Designing a minibinder for the ADAMTS20 disintegrin domain

The target is the disintegrin domain of human ADAMTS20: DEEIYNLPSELPGSRYDGNKQCELAFGPGSQMCPHINICMHLWCTSTEKLHKGCFTQHVPPADGTDCGPGMHCRHGLCVNKETETRPV

The starting binder, 64 residues long, is: NHYILSKKERRTAVRKGIKRPRPEFLQDLREAGIDADKASDRTVRRYYEYIMGIPLKEVGLDDN

The site takes in the target's acidic N-terminal loop, a helical face bearing Arg15 and Leu24, a strand from Cys54 to Thr56, and the following loop out to Asp63. All structures and effects on binding here are computational predictions, not measurements. Each candidate is made from the best design so far, called the template, beginning with a binder that has no reliable predicted placement on the target.

Following the replacement of Asp28 to Glu in its first helix, the binder is predicted to bind as poorly as before. The longer acid does not settle it onto the target.

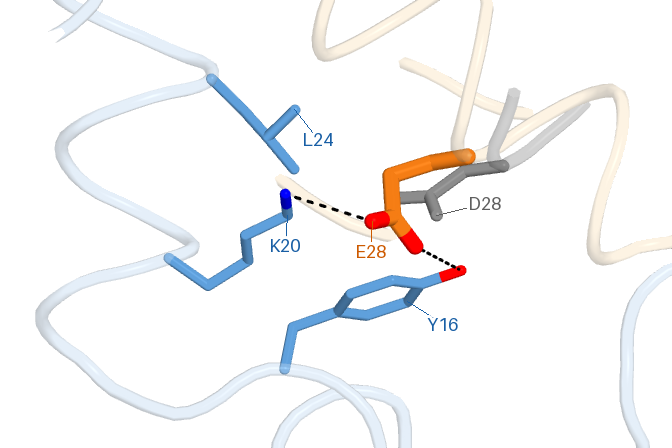
Asp28 to Glu, with the old binder overlaid on the new pose, the old side chain gray, the new one orange, and target Tyr16, Lys20 and Leu24 blue. Each close-up shows one of several predicted models, with close polar atoms joined by dashes; some don't hold up in repeat predictions, and the text doesn't count them.

Asn1 to Gln at the N-terminus, with Tyr47 to Leu in the second helix, is expected to make the binder neither tighter nor looser. Its placement stays uncertain.

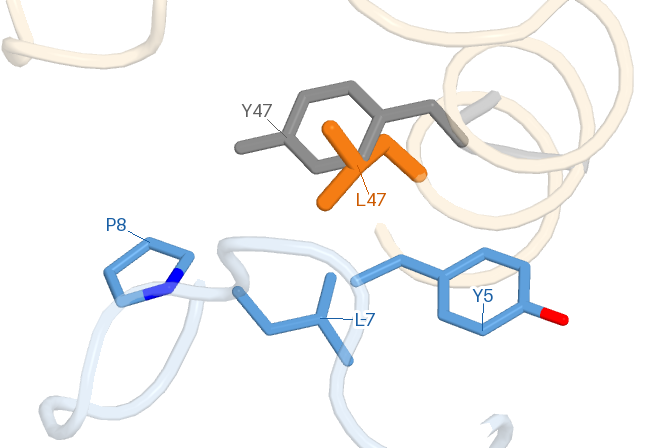
Tyr47 to Leu, with target Tyr5, Leu7 and Pro8.

The Val14 to Asn candidate parallels the template's poor predicted binding. A polar amide at this first-helix position yields no trustworthy contacts.

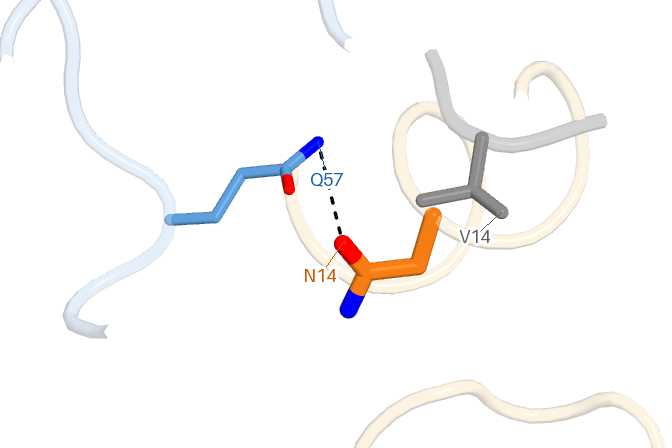
Val14 to Asn, with target Gln57.

Following Asp28 to Glu together with Tyr50 to Trp, modelled binding is just as poor. Adding a larger ring to the second helix still defines no interface.

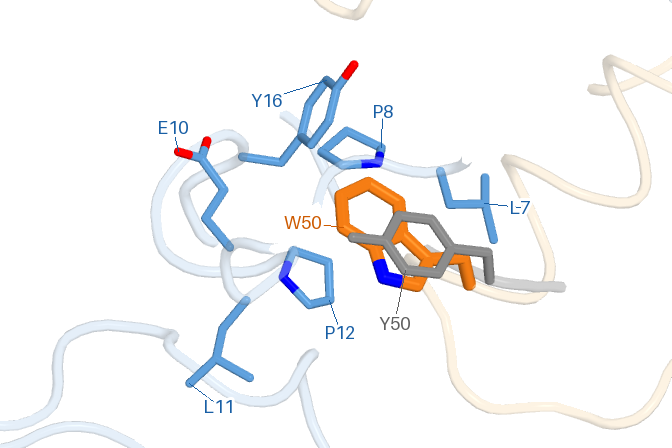
Tyr50 to Trp, with target Leu7, Pro12 and Tyr16.

His2 to Tyr and Ile4 to Asn, both in the binder's strand, leave predicted binding neither tighter nor looser. The pose is again unresolved, and the starting design remains the template.

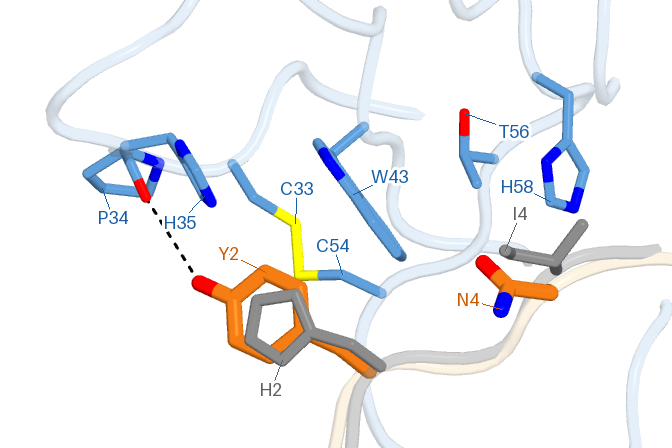
His2 to Tyr and Ile4 to Asn, with target His35, Trp43, Thr56 and His58.

The candidate carrying Pro21 to Phe and Gly53 to Lys far outperforms the template in predicted binding. A credible pose now appears. Phe21, in the first helix, rests against target Lys20, Glu23 and Leu24. Lys53, in a loop, lies along target Pro60 and Ala62 and forms a salt bridge with Asp63. Removing a proline may steady the helix while the lysine supplies a complementary charge, but neither can be credited alone. Both are carried forward.

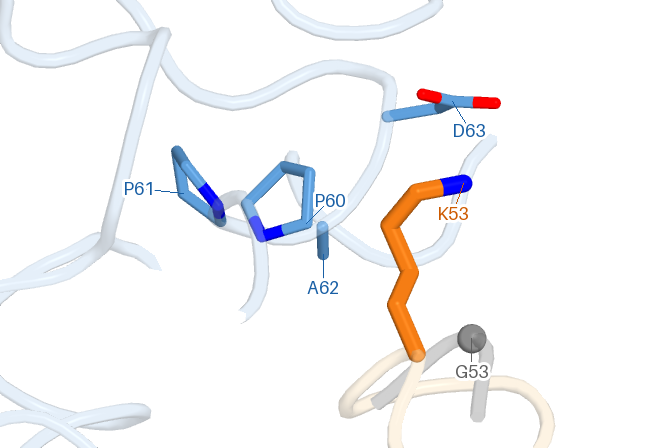
Gly53 to Lys, with target Pro60, Pro61, Ala62 and Asp63.

Following Phe21 to Lys and Phe25 to Leu, the binder is predicted to bind about as strongly as before. Lys21 still meets target Leu24 and pairs with Glu23. One helical turn along, Leu25 only grazes target Tyr16, where the ring had touched both Tyr16 and Leu24. The new charge pair may offset lost packing. Neither replacement is kept.

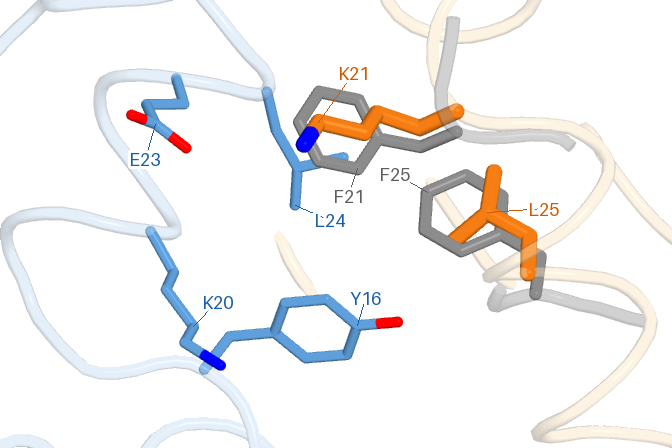
Phe21 to Lys and Phe25 to Leu, with target Tyr16, Lys20, Glu23 and Leu24.

Asp28 to Glu, on the present template, is expected to make a slightly tighter binder. Either acid forms a salt bridge with target Arg15 and a hydrogen bond to Tyr16. The extra methylene may let the helix sit differently, since binder Arg20 now hydrogen-bonds to the backbone of target Leu24, and binder Phe21 trades target Lys20 and Glu23 for Tyr16. Glu28 is kept. A replacement that shows no benefit in an unplaced binder can help once there is an interface to refine.

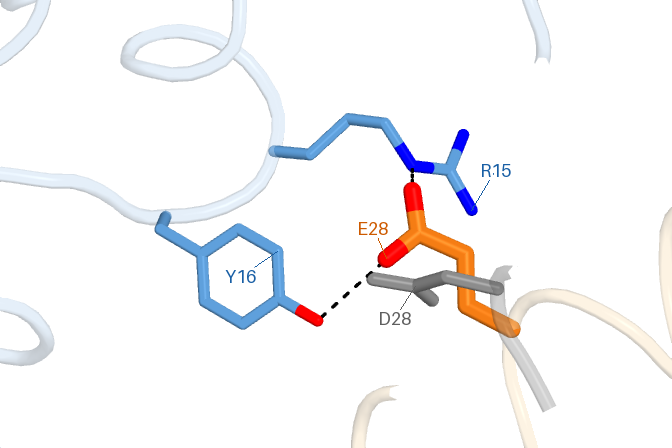
Asp28 to Glu, with target Arg15 and Tyr16.

The Tyr47 to Val candidate underperforms the template in computed binding. From the second helix, the tyrosine lies against target Leu7, whereas valine touches Tyr5. Binder Arg20 and Phe21 also give up their newly gained contacts. Valine's branched shape may suit this helical position poorly, and it is dropped.

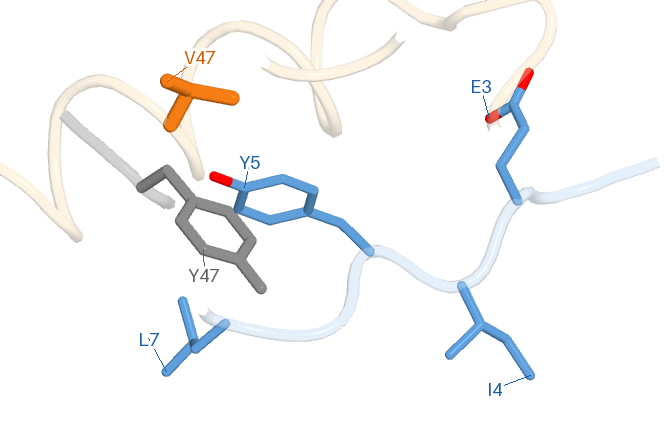
Tyr47 to Val, with target Glu3, Ile4, Tyr5 and Leu7.

Following Tyr47 to Asn, the binder is predicted to bind more strongly. Asparagine also leaves target Leu7, but it contacts Ile4 and hydrogen-bonds to the backbone of Glu3 and Tyr5. An amide can both donate and accept hydrogen bonds, which suits an exposed loop backbone. Given the valine result, this chemistry seems to matter more than smaller size. Asn47 joins the template.

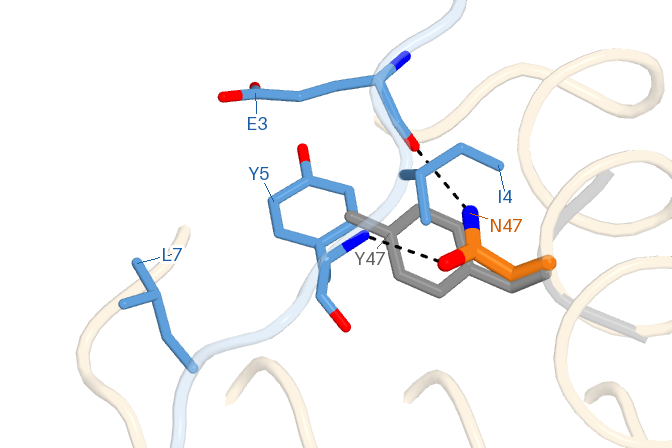
Tyr47 to Asn, with target Glu3, Ile4, Tyr5 and Leu7.

His2 to Gln with Tyr3 to Met is expected to make a looser binder. Gln2 retains target Trp43 but loses His35. Met3 still touches target His51 and Phe55 and keeps a backbone hydrogen bond with Cys54, but loses the one with Thr56. Binder Ile4 and Leu5 shed contacts too, suggesting that the paired strands fit less closely. The two effects cannot be separated, and neither replacement is kept.

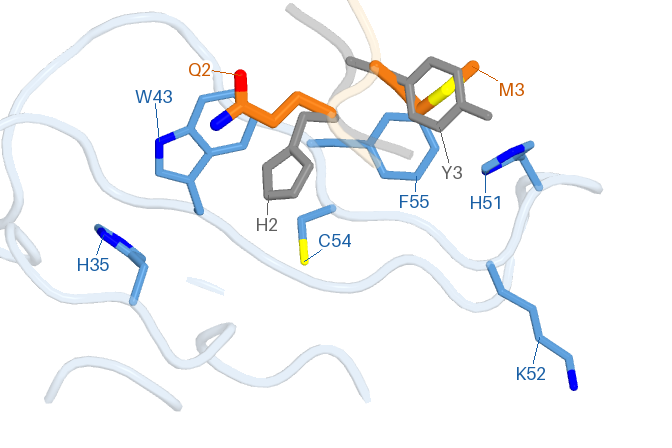
His2 to Gln and Tyr3 to Met, with target His35, Trp43, His51, Cys54 and Phe55.

The Ile51 to Leu candidate probably underperforms the template in predicted binding. Both isomers reach from the second helix to target Pro12 and Tyr16, so the local contacts offer no explanation. Elsewhere, salt bridges are both gained and lost, and binder Met52 leaves target Leu24. Ile51 stays.

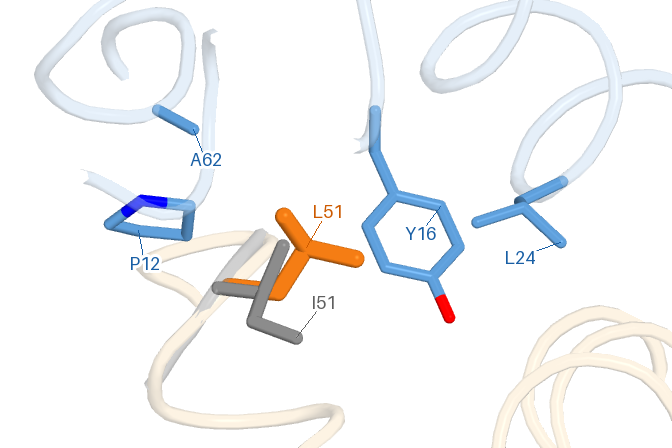
Ile51 to Leu, with target Pro12, Tyr16, Leu24 and Ala62.

Following Lys53 to His, modelled binding is about as strong as before. Histidine gives up the salt bridge with target Asp63, but hydrogen-bonds to the backbone of Pro60 and Pro61 and still touches Ala62. One polar interaction appears to stand in for another. The template keeps Lys53.

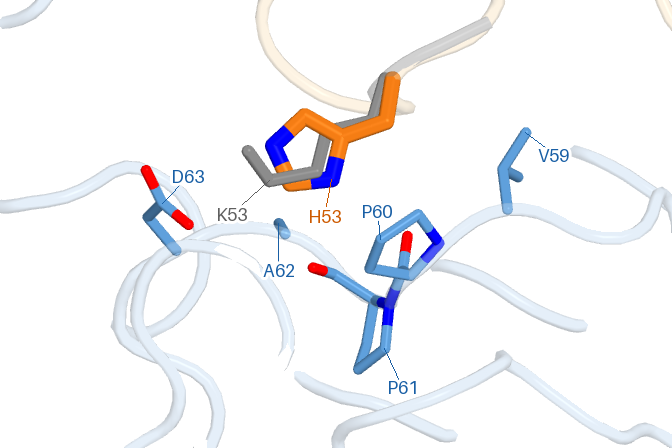
Lys53 to His, with the target loop from Val59 to Asp63.

Phe21 to Ile is predicted to make a looser binder. Isoleucine touches target Tyr16 and Leu24, as the ring does, but more distant contacts shift: binder Tyr3, Leu5 and Glu9 lose target His51, Phe55 and Lys49, respectively. Lysine was tolerated here alongside Leu25, so the trouble may be branching near the backbone more than loss of the ring. Phe21 stays.

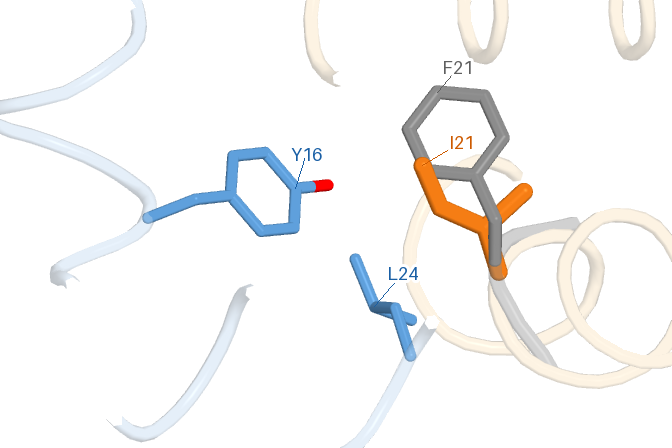
Phe21 to Ile, with target Tyr16 and Leu24.

The Tyr50 to Ala candidate falls short of the template in computed binding. The tyrosine, on the second helix, lies against target Ile4 and Pro12 and hydrogen-bonds to Asn6, while alanine merely brushes Ile4. A methyl group seems too short to do the same work, and Tyr50 is retained.

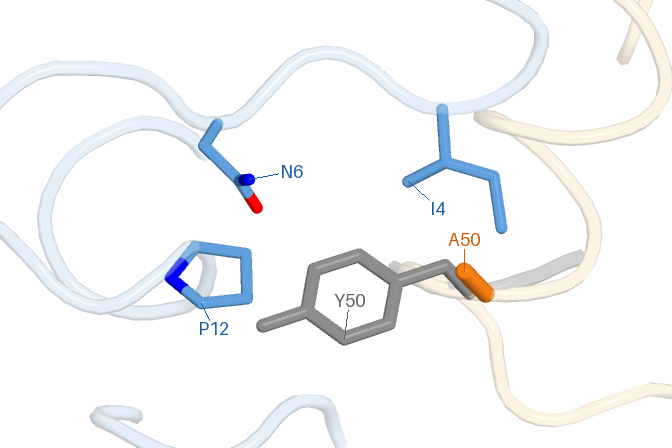
Tyr50 to Ala, with target Ile4, Asn6 and Pro12.

Following His2 to Tyr, the binder is expected to bind about as strongly as before. The new ring keeps target Trp43 and exchanges His35 for Cys54, which suggests that either aromatic side chain can serve. The template is unchanged.

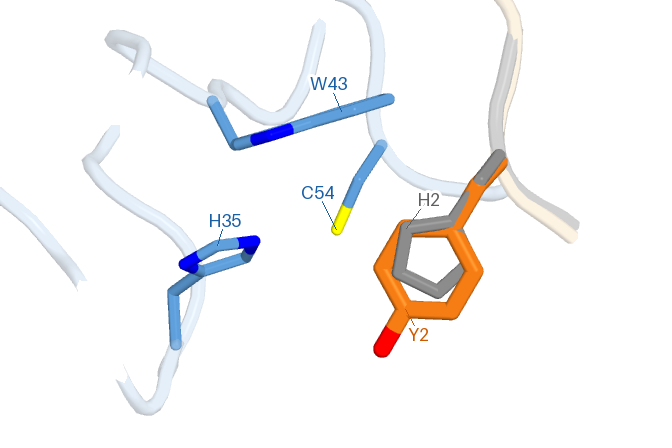
His2 to Tyr, with target His35, Trp43 and Cys54.

The best design carries Pro21 to Phe, Asp28 to Glu, Tyr47 to Asn and Gly53 to Lys. It has a confidently modelled interface and is predicted to bind far better than the start. Its sequence is: NHYILSKKERRTAVRKGIKRFRPEFLQELREAGIDADKASDRTVRRNYEYIMKIPLKEVGLDDN

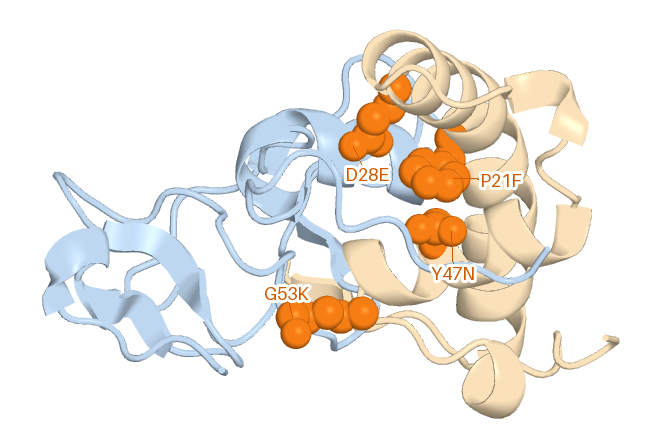
The final complex, with the target pale blue, the binder pale orange and the side chains that differ from the start as orange spheres.

The predictions favor a binder that engages both the target's helical face and its Pro60 to Asp63 loop. The largest gain comes from binder Phe21 and Lys53 together. Position 21 does well with a ring against target Tyr16 and Leu24, and position 53 with a side chain that pairs with target Asp63 or bonds to the nearby backbone. At binder position 28, an acid faces target Arg15, with glutamate slightly preferred.

Along the target's N-terminal loop, the predictions favor a small amide at binder position 47 to bond with the backbone, tyrosine at 50 for packing and hydrogen bonding, and probably isoleucine at 51. They also favor a binder strand paired with target Cys54 to Thr56, carrying aromatic side chains at positions 2 and 3. The binder replacements to avoid are isoleucine at 21, valine at 47, alanine at 50, and the combination of glutamine at 2 with methionine at 3.